Client: The target is the transcriptional regulator MntR: MSSTTEDYLKNIYSASEKSGVSLVKPGELASLMQVTPGTVTSMMKSLSEEKLVEYLPRSGVKLTPRGRELALKMVRRHRLIELFLVEVLGLEWQLVHDEAEILEHAFSDRLIERIDEILGHPSTDPHGDPIPAADGNISSQDGMPLSALNTQERARIMRVNHDSREFLEFLGERGCFPARKLPFGKKTP

The starting minibinder is: MTEEQKEKLERFKKELLELWGKDGDSKKFRKTFARFVKELKKIFEENPEGKETAQEFLEEILDELLK

In silico complex, binder last:
Amino acid sequence: MSSTTEDYLKNIYSASEKSGVSLVKPGELASLMQVTPGTVTSMMKSLSEEKLVEYLPRSGVKLTPRGRELALKMVRRHRLIELFLVEVLGLEWQLVHDEAEILEHAFSDRLIERIDEILGHPSTDPHGDPIPAADGNISSQDGMPLSALNTQERARIMRVNHDSREFLEFLGERGCFPARKLPFGKKTP
Amino acid sequence: MTEEQKEKLERFKKELLELWGKDGDSKKFRKTFARFVKELKKIFEENPEGKETAQEFLEEILDELLK
């Protein structure tokens, strides 16, 4: 799968995550990808032929289950790499996004697994965003995958996720155990 | 990947490993790392067939940094 395909899938997921609506408009994608609307249209048709998106001309696009699976794999790679660059290599939070965008296509799956182990299976990145598990589940806490939460609980997690402390307090109230610890003080289950 | 690109990556590898030590300049390391990542981007865009070689090179560097 090409790096361009990976970027589109990841950005469709991220846009739908922020808006709360699965349908992403072509103009929004053109802006996010910094390409022409014609380029977006051509790519959406290609992704639809690969059954990675459902393309509704003039309305927009949404991920298929397969497309979402691949998008979450790329989100996981991106967020793990950002955390690695900050926590292990000592790079600055505001400067790592561009490098992570490039490196997410370059890292092998083996290197990603090694980074996950070194970081202690983190559940959030430097910005407080959740890191999807290797199986594609987004866990709000390390002992309970998000797939086990009902729709109302997932919506609540999304609303408070911008502040890691509030997110951890929310999980604590429900008896969940966050496993993410910074490298120097972390423990694994 | 071209021979010129391979030589650039070898130079980045040497420089990154020299800067990484306990006495290293974190500013120089960060700048060199950013330049290295930009070169990887050029390779992926210009030479898709060289992607596996560039991935192996990246893994070698990171393995050395993590020792």

Consultant: Every structure and effect discussed here is a computed prediction, not a measurement.

Client: The first step is R30->Q, in the binder's helix 2. Would you keep it or drop it?

Consultant: Keep it; predicted binding improves. Arginine rests against the target's L91. Glutamine preserves that contact, adds G90 and hydrogen-bonds to its backbone, so a shorter, neutral amide seems to suit this target loop. This variant becomes the template, the design that further substitutions build on.

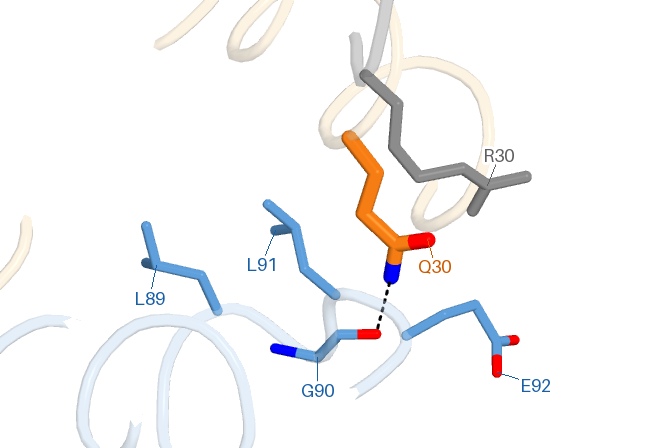
R30->Q beside target G90 and L91, with the old side chain gray, the new one orange and target residues blue. Throughout, dashed lines are the polar contacts of just the one model drawn; the text goes by what most predictions agree on, which may be fewer bonds.

Client: Is binding enhanced by L66->D, in helix 3?

Consultant: No, it is predicted to be greatly diminished. Leucine lies against the target's F84, R114 and I118, with a backbone hydrogen bond to R114. Aspartate trades all that for a salt bridge to R114, and the binder shifts. The charge pair apparently cannot replace hydrophobic packing.

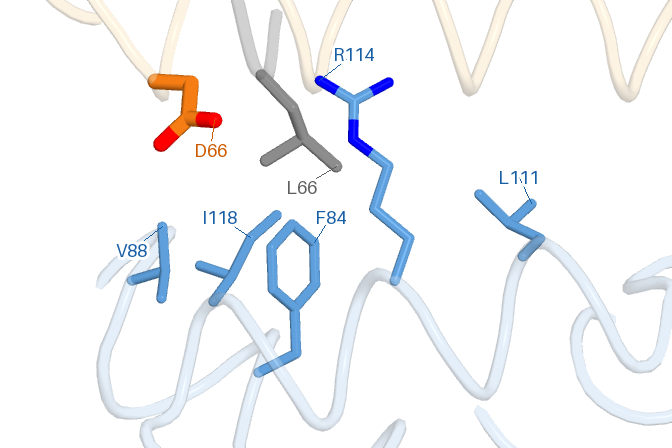
L66->D among target F84, R114 and I118.

Client: Is K41->Y, in helix 2, going to make binding worse?

Consultant: Yes, far worse in the prediction. Both lysine and tyrosine touch the target's I102, but the binder adopts a different pose. A rigid ring may fit less easily than a flexible chain, though that contact alone doesn't explain the loss.

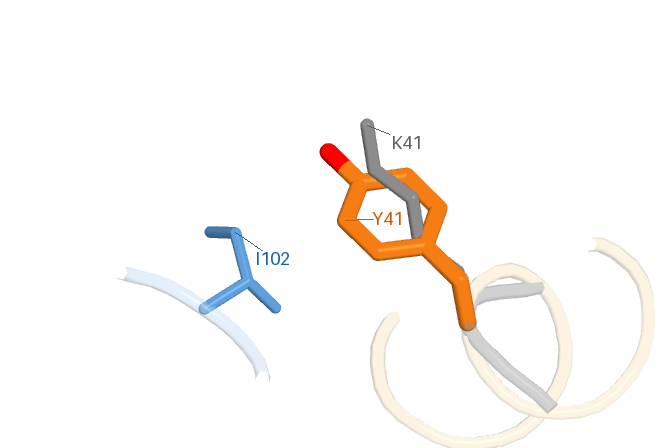
K41->Y next to target I102, with the old binder laid onto the new pose.

Client: Does E59->F, in helix 3, give better affinity than the template has?

Consultant: No, much poorer predicted affinity. Glutamate hydrogen-bonds to the target's S108, forms a salt bridge with R110 and touches L111. Phenylalanine retains only L111, and the binder moves, losing the bond from its Q30 to target G90. A large nonpolar ring seems ill suited to this polar spot.

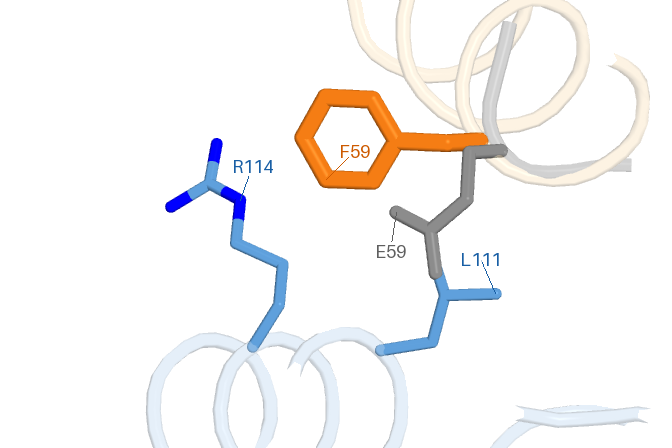
E59->F near target L111 and R114, with the old binder laid onto the new pose.

Client: True or false: F44->I, in helix 2, changes binding very little.

Consultant: True, as modelled. Phenylalanine sits on the target's I102 and A106, whereas isoleucine only grazes A106 and S3. Either that packing is dispensable or new contacts offset its loss, such as a salt bridge from binder K51 to target E6. The template keeps F44.

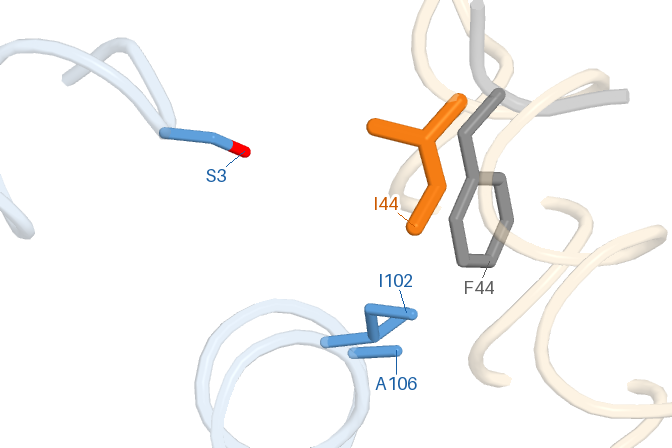
F44->I with target S3, I102 and A106.

Client: Does the E59->D variant hold on to the target more tightly?

Consultant: Seemingly not; its predicted grip stays similar, and E59 remains. Aspartate keeps the charge but is shorter, and hardly reaches the target's S108, R110 and L111. Glutamate's bonds therefore look expendable, which suggests that phenylalanine suffers from its bulk or its lack of negative charge.

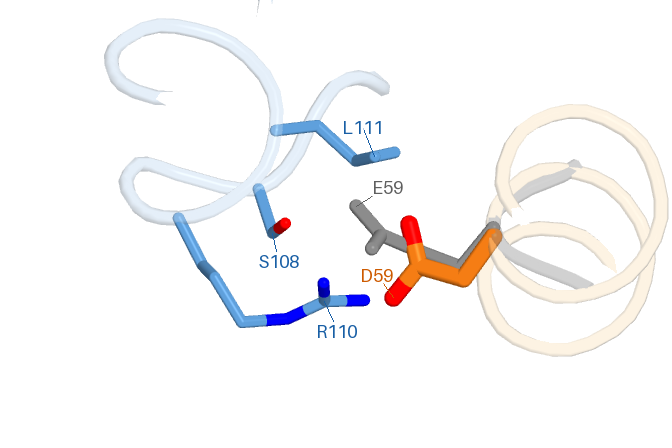
E59->D near target S108, R110 and L111, with the old binder laid onto the new pose.

Client: Would you keep L66->F or drop it?

Consultant: Drop it; computed binding suffers badly. Like leucine, the ring meets the target's F84 and I118, and it adds V88, but it gives up the packing and backbone hydrogen bond with R114. Taken with the aspartate result, this suggests that leucine's shape matters as well as its hydrophobicity.

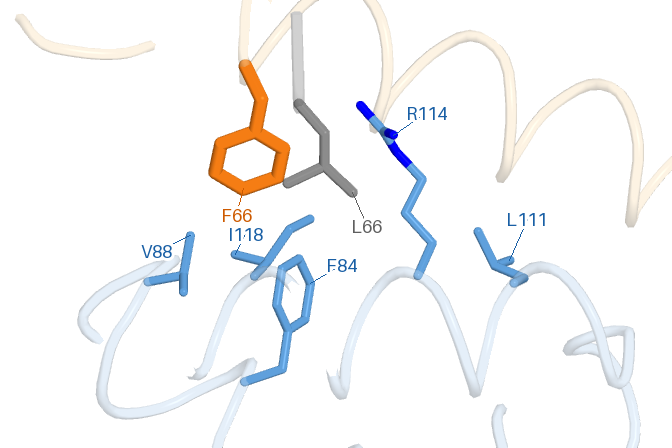
L66->F among target F84, V88, R114 and I118.

Client: Is binding enhanced by Q30->D?

Consultant: No, it falls sharply in the prediction. Aspartate still touches the target's L91 but loses glutamine's packing and hydrogen bond at G90. Binder W20 and F29 also lose contact with target V88 and L89, respectively. Unlike glutamine or arginine, aspartate cannot donate a side-chain hydrogen bond, and its charge may sit poorly near the loop's backbone carbonyls.

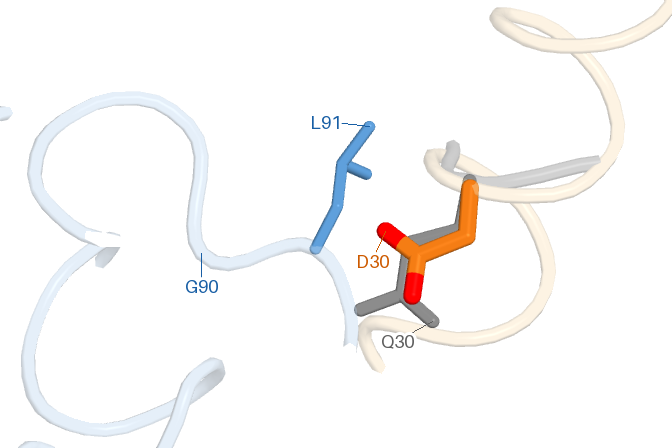
Q30->D beside target G90 and L91, with the old binder laid onto the new pose.

Client: Is L65->F, in helix 3, going to weaken binding?

Consultant: Yes, it is expected to. Leucine only brushes the target's L89, while phenylalanine settles against it, and binder Q30 stops packing against target G90. The ring may disturb the fit along that loop, but the contacts give no firm explanation.

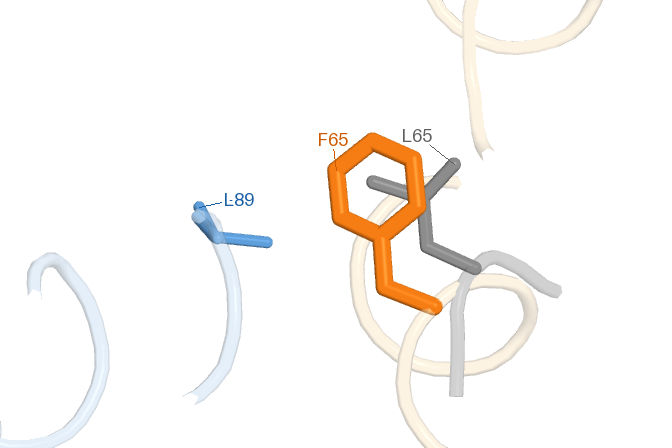
L65->F next to target L89.

Client: Does F33->T, in helix 2, improve on the template's affinity?

Consultant: No, modelled affinity is far poorer. Phenylalanine spans the target's L85, L89 and L103. Threonine reaches only L89, hydrogen-bonding to its backbone, and the pose shifts. A small polar side chain probably leaves this leucine cluster poorly covered.

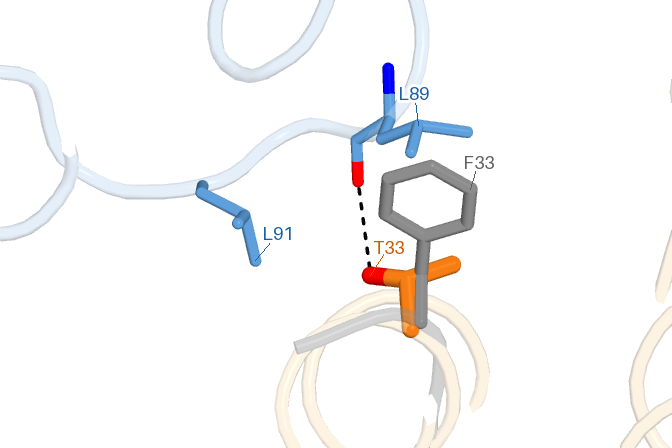
F33->T near target L89 and L91, with the old binder laid onto the new pose.

Client: True or false: A34->R, in helix 2, makes little difference to binding.

Consultant: False; predicted binding improves. Alanine scarcely reaches the target's E99. Arginine forms a salt bridge with it, lies along L91, L95 and E99, and hydrogen-bonds to the L95 backbone. Its long stem and charged tip seem to match this mix of leucines and an acid, even as binder E59 loses some contacts. The template now carries R30->Q + A34->R.

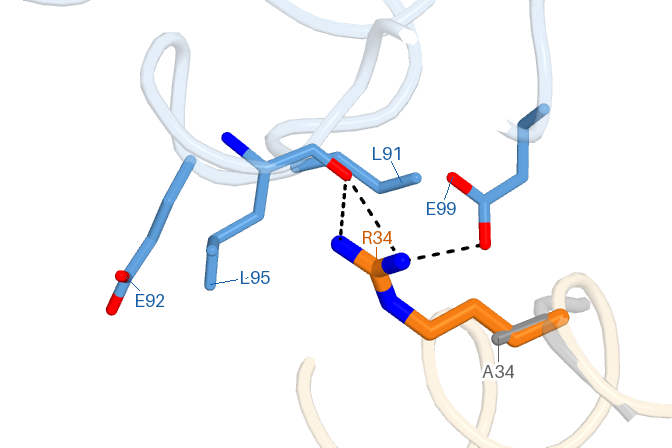
A34->R with target L91, L95 and E99.

Client: Does the F33->N variant hold on more tightly?

Consultant: Seemingly not; its modelled grip loosens greatly. Like threonine, asparagine bonds to the backbone of target L89 but abandons L85 and L103. The binder shifts, and its R34 loses the bond to target L95. Again, a hydrogen bond seems a poor exchange for the ring's packing.

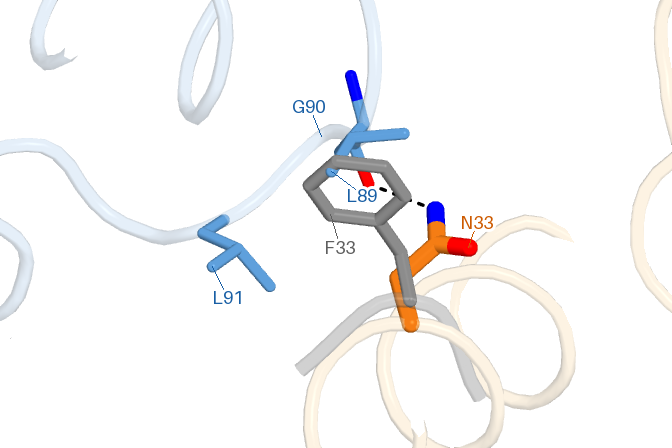
F33->N near target L89, G90 and L91, with the old binder laid onto the new pose.

Client: Would you keep or drop K67->R, at the binder's C-terminus?

Consultant: Either way; predicted binding hardly moves. Lysine just skims the target's R114, and arginine finds no lasting partner, so this position appears to contribute little. The template retains K67.

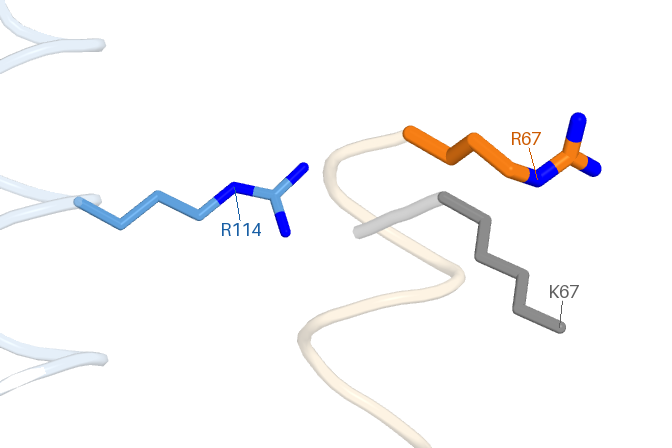
K67->R near target R114.

Client: Is binding enhanced by F33->K?

Consultant: No, it is predicted to be much weaker. The variant cannot be placed reliably on the target, so there are no new contacts to interpret. Presumably a charge is unwelcome where phenylalanine meets the target's L85, L89 and L103.

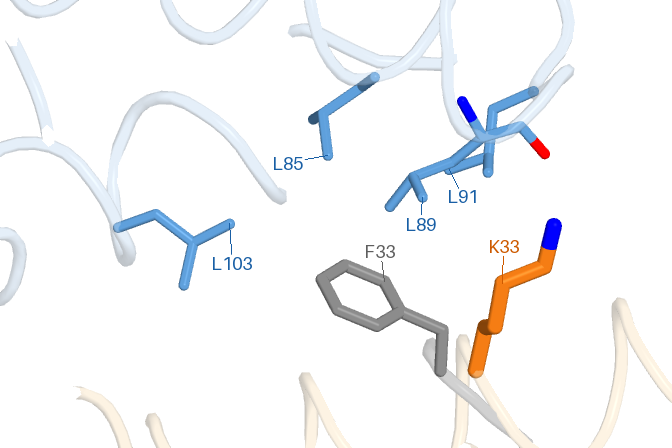
F33->K with target L85, L89, L91 and L103, the variant laid onto the earlier design's pose.

Client: Is S26->P, in helix 2, going to make binding worse?

Consultant: No, computed binding is about equal. Serine has no consistent contact with the target, while proline touches the target's F184 to no evident benefit. Proline is often tolerated near the start of a helix, which may apply here. S26 stays.

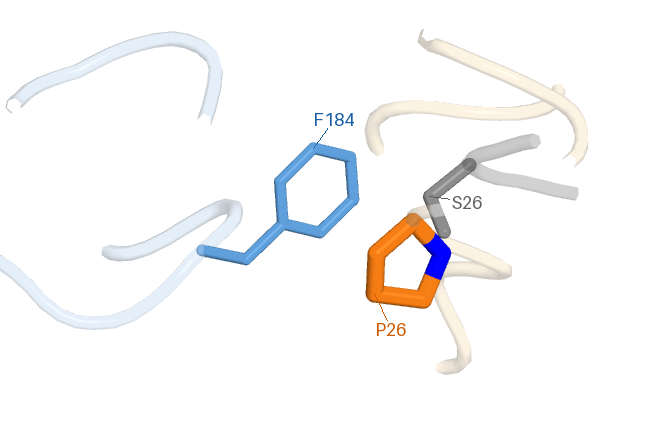
S26->P beside target F184.

Client: Does E39->L, also in helix 2, give better affinity than the template has?

Consultant: No, about the same predicted affinity. Neither glutamate nor leucine steadily engages the target, so the added hydrophobic surface probably has nothing to cover. The template is unchanged.

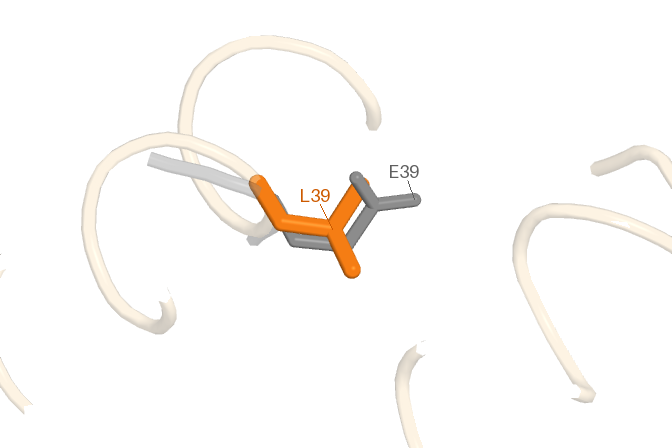
E39->L, with no target residue close enough to be drawn.

Client: Which design comes out best overall?

Consultant: The one with R30->Q + A34->R, which has a confidently modelled interface and is predicted to bind far better than the start: MTEEQKEKLERFKKELLELWGKDGDSKKFQKTFRRFVKELKKIFEENPEGKETAQEFLEEILDELLK

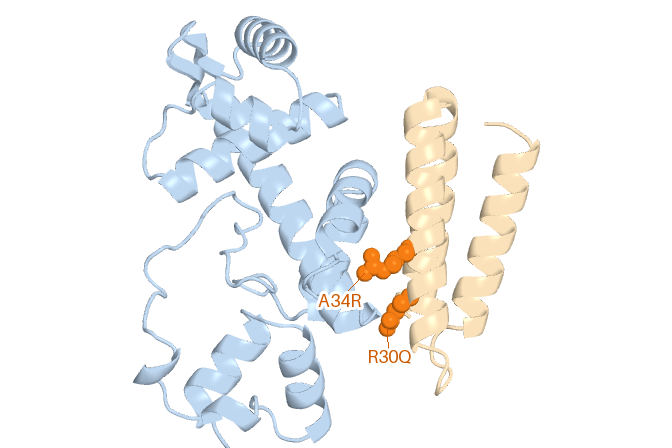
The final complex, with the target pale blue, the binder pale orange and the side chains from R30->Q + A34->R as orange spheres.

Client: So what does this target want from a binder?

Consultant: The predictions favor a hydrophobic face on helices 2 and 3. Binder F33 covers target L85, L89 and L103, while binder L66 fits against target F84, R114 and I118; every replacement tried at either position is very costly. Binder V37, L58 and L62 extend that face over target I102, L103, F107 and L111, though their importance is untested.

Beside this core, the predictions favor a neutral amide at binder position 30 for the backbone of the target's G90 loop, and a long, positive arginine at 34 for target L95 and E99. Either acid serves at binder position 59, and 26, 39, 44 and 67 tolerate the substitutions tried. They disfavor small polar or charged residues at 33, aspartate at 30 or 66, and aromatic rings at 41, 59, 65 or 66, even where the substitution adds a new contact.